Designing a nanobody against holo-[acyl-carrier-protein] synthase

The target, holo-[acyl-carrier-protein] synthase from Bacillales: MIIGTGIDLIELDRIEKLLYKKKFIERILTKMEQEAFYNKGSEQRKKEFLAGRFAAKEAYAKATGLGIGQYLSWQDIEILNDGTGKPIINVKADHRIHLSITHTKKYAAATVTIESLSG

The starting binder, a 122-residue nanobody: QVQLQESGGGLVQAGDSLRLSCTTSGSISSIFSVGWFRQAPGEEREFGASIDFDGDTEYADSVKGRFTISRDNAKNTVYLQMNSLKAEDTAVYYCAAKLGPKPNTAENYNYWGQGTQVTVSS

Predicted complex (target, then binder):
């Protein structure tokens, strides 16, 4: 049973201004995500990665109904790739979480659907 | 959750100055920027000014040069210094918090204060 959905959209130009703002990167990305971010081979790839992760975390927060705040922080949401390269949300929940991330030249977008494991 | 409380509103004469304060509490480490919006009777909330976590500011054209936003990190307080006030600046002023680098429109601000009335008589 689907118990929540979320979508988020972010302008890449806004993320581009923040690519070298260490405080922002450390606020949004987990240590594992930062490692992946810094290992990207170009600024374009870094921008897409950061924008995509930001949008994904916002979409997840919306899908939970909590929003980022007291009960859910940026650091509680970790998005890593599986063996096929698919982004997977790694959170401590008894739910199945479906994530999709896409980019255009101007935007990154993410959708999240949360599914109850008992249904 | 983030809580915001405005203070410093009141009645002033045109040409006067007024300083608003916005005290933040709760999950303040999640705040990307604090912004000031205003709402005149019968109007939608209008962006005025914002200050982000790194100290960068943005102003609406209607207040640029007259309003200055600043922050005291020790007090978790954001200030709006309003100079050369005009009758058209009369509004309820709200402070609000945004959690990411989204445009400065009301729908992108996640937490809001209760508002403080500013009235500028001519």
């Amino acid at each position: 049973m689907i118990i929540g959905t979320g979508i988020d959209l972010i302008e890449l130009d806004r993320i581009e201004k923040l690519l070298y703002k260490k405080k922002f990167i450390e606020r949004i990305l987990t240590k594992m995500e930062q490692e992946a971010f810094y290992n990207k081979g170009s600024e374009q790839r870094k921008k897409e990665f950061l924008a995509g992760r930001f949008a994904a975390k916002e979409a997840y927060a919306k899908a939970t109904g909590l929003g980022i705040g007291q009960y859910l922080s940026w650091q509680d949401i970790e998005i890593l790739n599986d063996g096929t390269g698919k982004p997977i949300i790694n959170v401590k929940a008894d739910h199945r979480i479906h994530l999709s991330i896409t980019h255009t030249k101007k935007y990154a977008a993410a959708t999240v659907t949360i599914e109850s494991l008992s249904g | 959750q983030v809580q915001l409380q405005e203070s410093g509103g009141g009645l002033v004469q045109a040409g006067d100055s007024l300083r608003l304060s916005c005290t933040t509490s709760g999950s303040i480490s999640s705040i990307f920027s604090v912004g000031w919006f205003r709402q005149a009777p019968g109007e939608e909330r209008e962006f005025g000014a914002s200050i982000d976590f790194d100290g960068d500011t943005e102003y609406a054209d209607s207040v640029k040069g007259r309003f200055t936003i600043s922050r005291d990190n020790a007090k978790n307080t954001v200030y709006l210094q309003m100079n050369s006030l005009k009758a058209e600046d009369t509004a309820v002023y709200y402070c609000a918090a945004k959690l990411g680098p989204k445009p400065n429109t009301a729908e992108n601000y996640n937490y809001w204060g209760q508002g403080t009335q500013v009235t500028v008589s001519s």

The target site has a hydrophobic patch of Ile10, Ile15, Leu18, Phe24 and Phe54, with Ile68 and Trp74 nearby. Around these lie the basic Arg14, Lys21, Lys23, Arg27 and Lys62, and the acidic Asp8, Glu11 and Glu58. Numbering runs sequentially along each chain, not by an antibody scheme.

All structures and binding effects here are computed predictions, not experimental findings. Each round alters the current lead, initially the starting nanobody, and is compared with it.

Q: Is predicted binding preserved, improved or reduced following Asp54→Phe, Leu99→Ile and Pro103→Glu?

A: Improved, and this becomes the current lead. In CDR2, position 54 trades salt bridges with target Lys21 and Lys23 for packing against Leu18, Lys21 and Phe24, plausibly a better use of an oily surface. In CDR3, Ile99 keeps target Ile68 and also reaches Glu58 and Trp74. Glu103 gives up proline's contact with target Arg14 and sits near the like-charged Glu11. Arg14 now bonds with binder Glu58 and the backbone of Lys102, though binder Lys98 also comes close. This round alone cannot divide the credit.

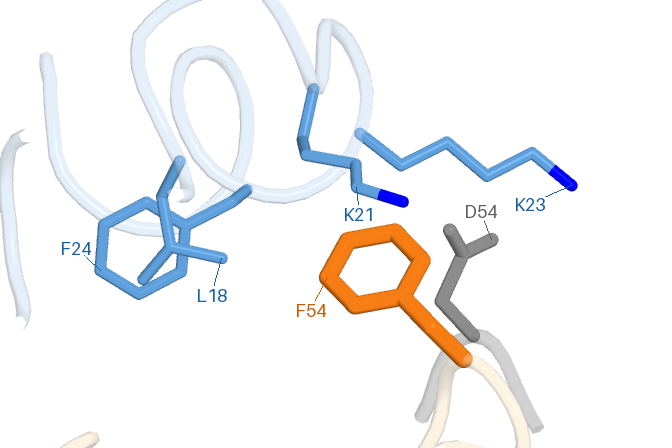
Asp54→Phe beside target Leu18, Lys21, Lys23 and Phe24, with the old side chain gray, the new one orange and target residues blue. Only one of the repeated predictions is pictured each time, with dashes for its possible hydrogen bonds; the text follows the consensus of the predictions, so the two can differ.

Q: Does Lys102→Arg leave the nanobody's predicted affinity intact?

A: No, it drops. This CDR3 lysine pairs with target Asp8 and lies against Ile10 and Phe54. Arginine keeps all that, adding a salt bridge to target Glu58 and a hydrogen bond to Leu9's backbone. However, binder Glu58 loses target Arg14, and binder Ile99 loses target Glu58. The bulkier group may gain its bonds at its neighbours' expense.

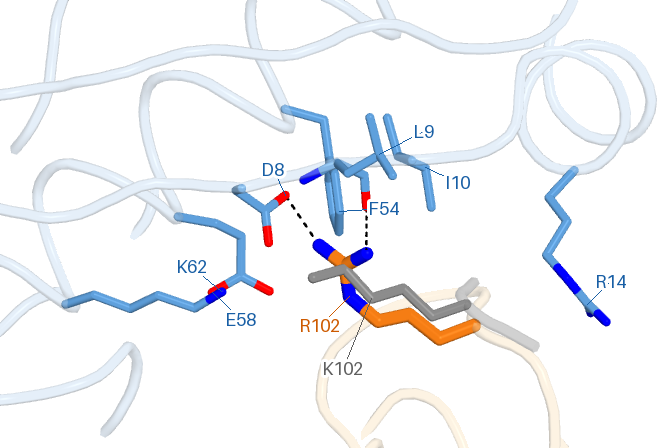
Lys102→Arg among target Asp8, Leu9, Ile10, Phe54 and Glu58.

Q: After Asp56→Leu and Tyr111→Phe, is the nanobody predicted to bind more or less avidly?

A: Less avidly, it seems. In CDR2, Asp56 only grazes target Lys21, and leucine finds no lasting partner. In CDR3, phenylalanine lacks the hydroxyl with which Tyr111 bonds to the backbone of target Ile68. Binder Ser27 also lets go of target Gly69 and Gln70. That edge of the interface appears to loosen, though either replacement could be responsible.

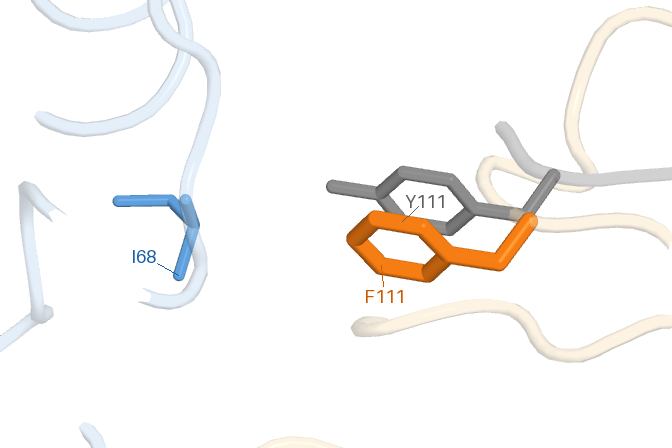
Tyr111→Phe beside target Ile68.

Q: Following Glu58→Asn and Lys102→Arg, is modelled binding preserved, improved or reduced?

A: Sharply reduced, and the nanobody can no longer be placed reliably on the target. The arginine is already unfavourable alone. Neutral asparagine in CDR2 also cannot form Glu58's salt bridge to target Arg14, which may explain the steeper fall.

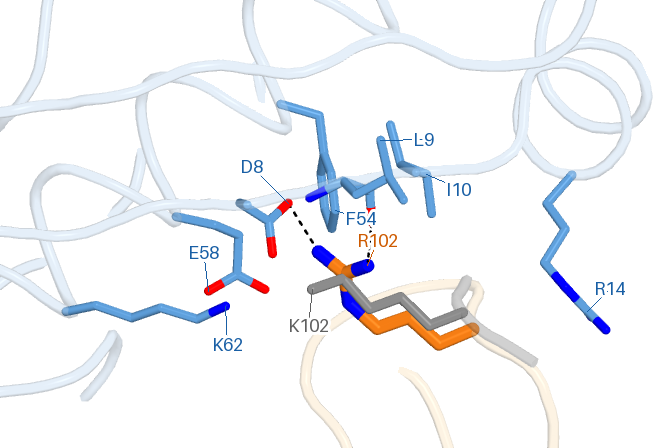
Lys102→Arg with target Asp8, Ile10, Arg14, Glu58 and Lys62.

Q: Is predicted affinity left intact by Phe54→Gly in the binder?

A: No, it falls. The ring rests on target Leu18, Lys21 and Phe24, whereas glycine has no side chain to cover them. Binder Ser27 again loses target Gly69 and Gln70. This single replacement suggests that the ring's packing helps, although glycine may also make CDR2 floppier.

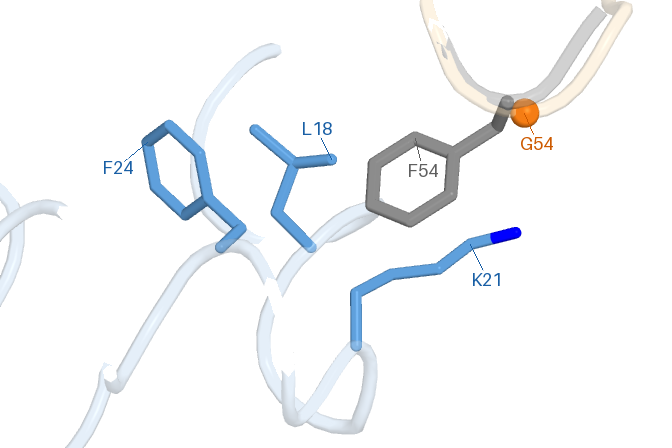
Binder Phe54→Gly beside target Leu18, Lys21 and Phe24.

Q: With Ile31→Pro, should we expect more or less avid binding?

A: Far less avid, by prediction, with no dependable binding arrangement. Ile31 in CDR1 hydrogen-bonds to target Arg27 through its backbone. Proline removes the isoleucine side chain and restricts that backbone, so it may reshape the loop.

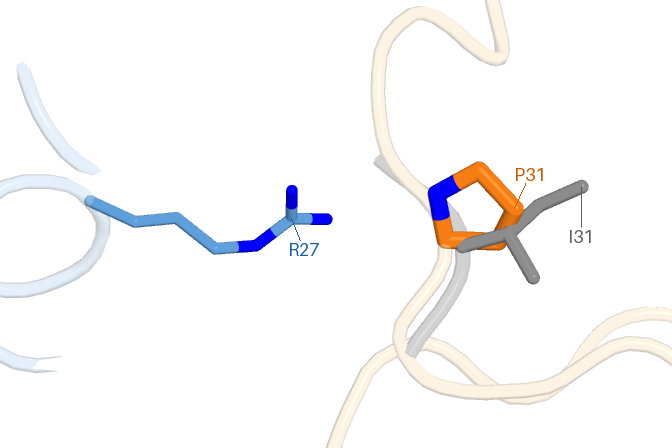
Ile31→Pro beside target Arg27.

Q: Do Ser27→Asn, Phe54→Tyr and Ile99→Ser preserve, improve or reduce predicted binding?

A: They reduce it. Tyr54 keeps the ring's packing and adds a hydrogen bond to the backbone of target Phe24. But Asn27 in CDR1 only brushes target Gly69 and Gln70, and the small, polar Ser99 retains Ile68 while losing Glu58 and Trp74. Binder Phe53 leaves target Arg27, and Lys102 loses its backbone bond to target Arg14. The losses probably outweigh the new bond, so tyrosine itself cannot be judged.

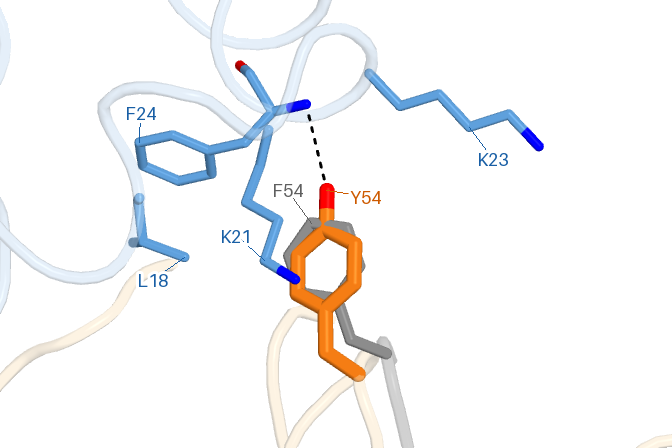
Binder Phe54→Tyr beside target Leu18, Lys21, Lys23 and Phe24.

Q: Does Ile31→Thr leave computed affinity intact?

A: No, it drops steeply. The backbone bond to target Arg27 survives, yet binder Ser27 loses its hold on target Gly69 and Gln70, and binder Glu58 parts from target Arg14. Threonine is branched like isoleucine but smaller and polar. Taken with the proline result, this suggests that isoleucine's hydrophobic bulk supports the loop's shape.

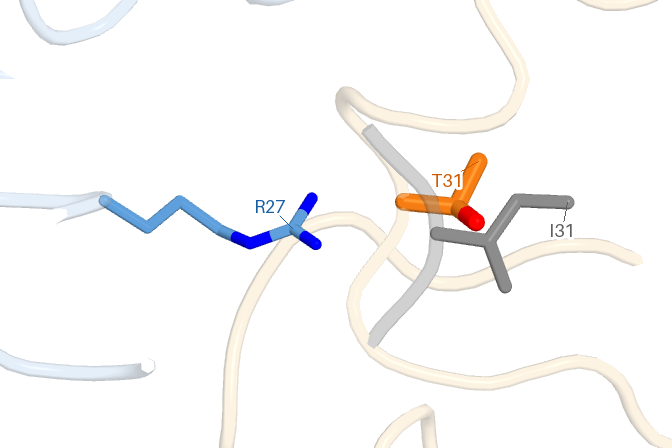
Ile31→Thr next to target Arg27.

Q: After Phe54→Arg and Glu58→Arg, is the binder expected to hold the target more or less avidly?

A: Much less avidly, it seems, and no convincing complex emerges. One arginine replaces a ring that lies against target Lys21, and the other replaces the acidic partner of target Arg14. Charge repulsion is a likely cause, though the two effects cannot be separated.

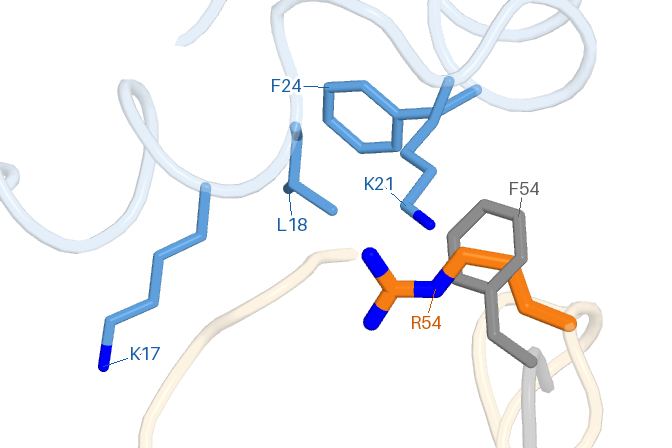
Binder Phe54→Arg near target Lys17, Leu18, Lys21 and Phe24.

Q: Is modelled binding preserved, improved or reduced following Ile31→Glu, Gly100→Tyr and Glu103→Asp?

A: Greatly reduced, with the nanobody's position left uncertain. Glutamate puts a charge in place of the apparently sensitive Ile31. Gly100 in CDR3 just skims target Phe54, so a tyrosine there may not fit. Asp103 shortens the acid near target Glu11. Any of these could contribute.

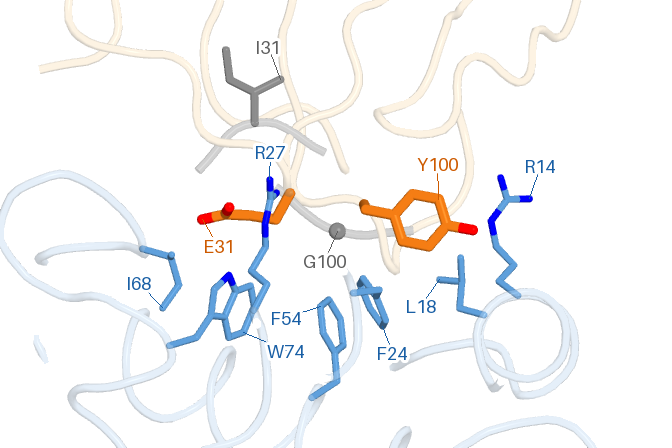
Gly100→Tyr and Ile31→Glu, laid onto the earlier design's pose, near target Leu18, Phe24, Arg27 and Phe54.

Q: Does predicted affinity stay intact with Tyr109→Ile?

A: It actually increases, and this variant becomes the current lead. Neither side chain at this CDR3 position touches the target consistently, and binder Ser27 even loses contact with target Gly69 and Gln70. The contacts do not explain the gain, but that Ser27 attachment looks dispensable.

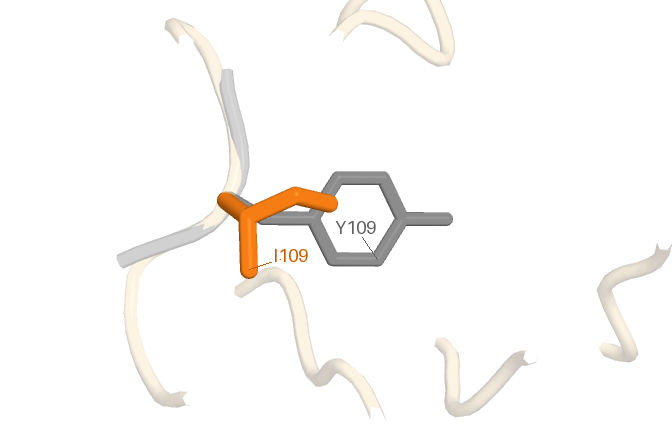
Tyr109→Ile, with no target residue close enough to be drawn.

Q: After Phe54→Asn and Pro101→Ile, does the modelled nanobody bind more or less avidly?

A: Far less avidly, it seems, and it has no trustworthy placement. In the current lead, binder Phe54 covers target Leu18, Lys21, Lys23 and Phe24. Pro101 in CDR3 nestles against target Leu18, Phe24 and Phe54, while its backbone bonds to Arg14. Losing both an aromatic ring and proline's fixed bend probably undermines the hydrophobic centre, in unknown shares.

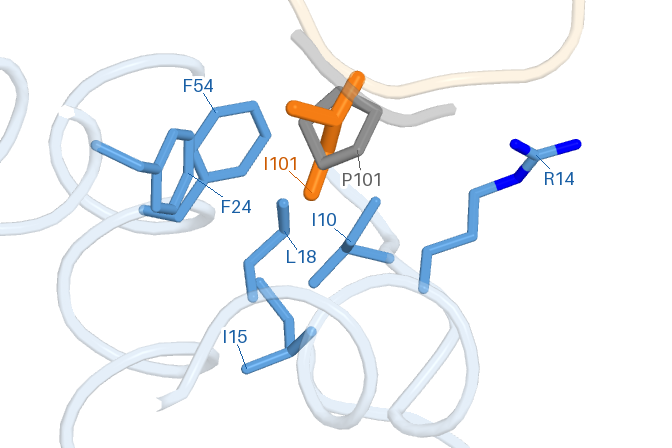
Pro101→Ile among target Arg14, Leu18, Phe24 and Phe54.

Q: Following Ile99→Leu, is predicted binding preserved, improved or reduced?

A: Reduced. Restoring the original leucine keeps target Ile68 but gives up Trp74. Binder Glu103 now leans on target Arg14, while the backbones of Pro101 and Lys102 lose their bonds to it. Since the two side chains are isomers, shape probably matters here, and isoleucine likely contributes to the first round's gain.

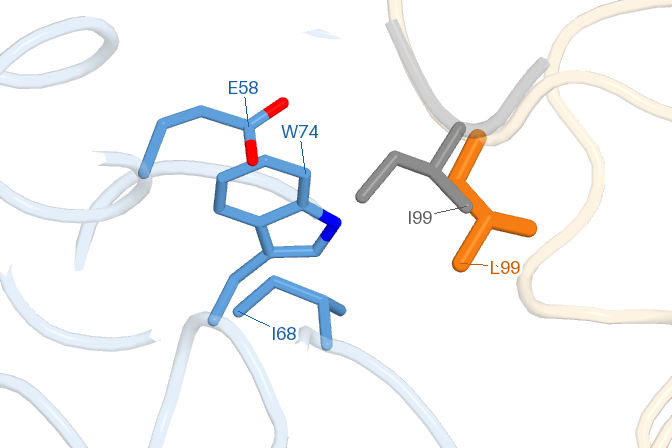
Ile99→Leu beside target Glu58, Ile68 and Trp74.

Q: Do Phe53→Leu and Glu107→Asp leave expected affinity intact?

A: Predicted affinity actually rises, and both replacements pass into the current lead. In CDR2, Phe53 starts out against target Leu18, Lys23, Phe24 and Arg27, but by now rests only on Arg27, which leucine hardly reaches. Neither acid at 107 in CDR3 has a steady target partner. The contacts give no clear reason for the gain.

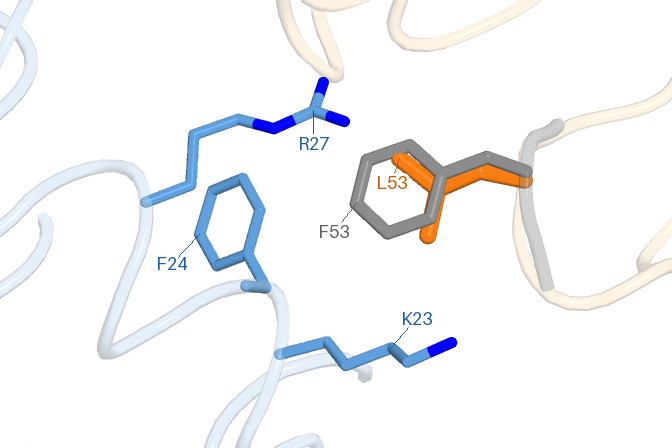
Phe53→Leu beside target Lys23, Phe24 and Arg27.

Q: After Glu103→Pro, is binding predicted to be more or less avid?

A: Much less avid, it seems. Returning to proline removes the like-charge pairing with target Glu11, which might look helpful. But proline makes no stable contact, and its neighbour Lys102 comes away from target Phe54. Glutamate may allow a CDR3 shape that seats the lysine better.

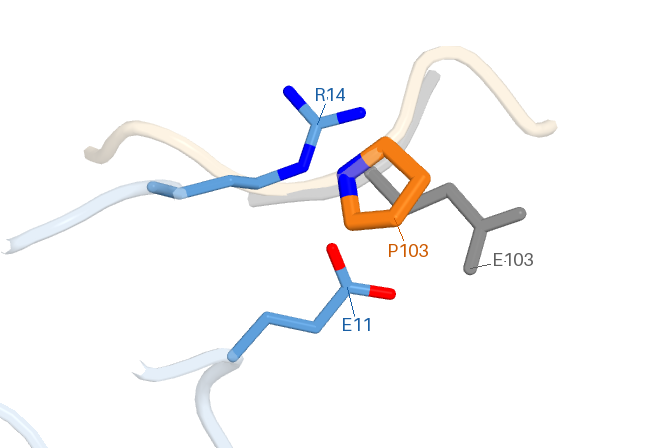
Glu103→Pro near target Glu11 and Arg14.

Q: Do Glu58→Gln and Asn104→Tyr preserve, improve or reduce computed binding?

A: They reduce it greatly. Glutamine matches glutamate's size but lacks its charge, and the salt bridge to target Arg14 disappears. In CDR3, Tyr104 loses Asn104's faint touch on Arg14. Binder Glu103 settles against that arginine and Lys98 moves away, while Lys102 loses its backbone bond to it. The missing salt bridge is a plausible cause, but tyrosine may share the blame.

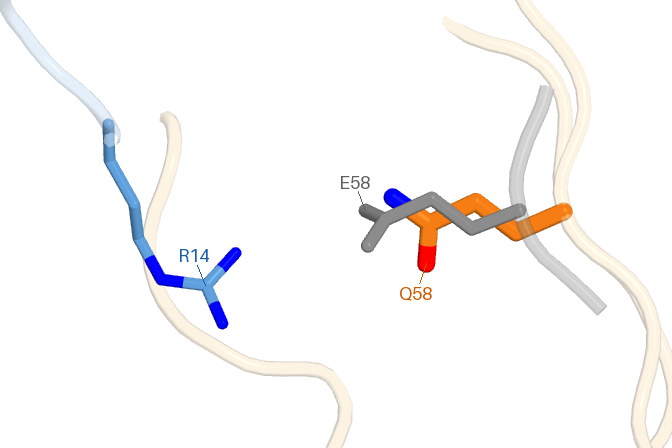
Binder Glu58→Gln beside target Arg14.

The best design overall carries Phe53→Leu, Asp54→Phe, Leu99→Ile, Pro103→Glu, Glu107→Asp and Tyr109→Ile. It is predicted to bind far better than the starting nanobody, with moderate confidence in the modelled interface.

Its sequence: QVQLQESGGGLVQAGDSLRLSCTTSGSISSIFSVGWFRQAPGEEREFGASIDLFGDTEYADSVKGRFTISRDNAKNTVYLQMNSLKAEDTAVYYCAAKIGPKENTADNINYWGQGTQVTVSS

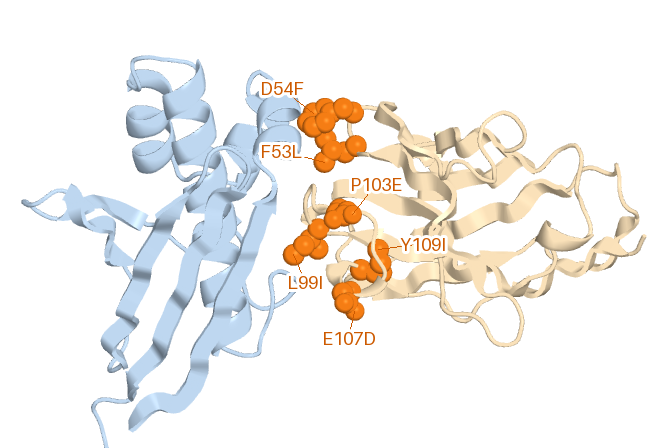
The final complex, with the target pale blue, the binder pale orange and side chains that differ from the start as orange spheres.

For this target, the predictions favor hydrophobic cover over Leu18 and Phe24, supplied by binder Phe32, Phe54 and Pro101. Isoleucine suits binder position 99, where it reaches target Ile68 and Trp74. Lysine suits 102, pairing with target Asp8 and lying along Ile10 and Phe54. An acid at binder 58 appears useful against target Arg14, although it is only ever replaced alongside another residue. The backbones of binder Ser29 and Ile31 hold target Arg27, and 31 seems to need its isoleucine side chain too.

The predictions discourage stripping the ring from binder 54, placing arginines at both 54 and 58, and using proline at 31 or 103. They also disfavor the mild-looking Ile31→Thr, Ile99→Leu and Lys102→Arg. Here, an extra salt bridge or one less like-charge pairing does not appear worth disturbing the neighbouring contacts.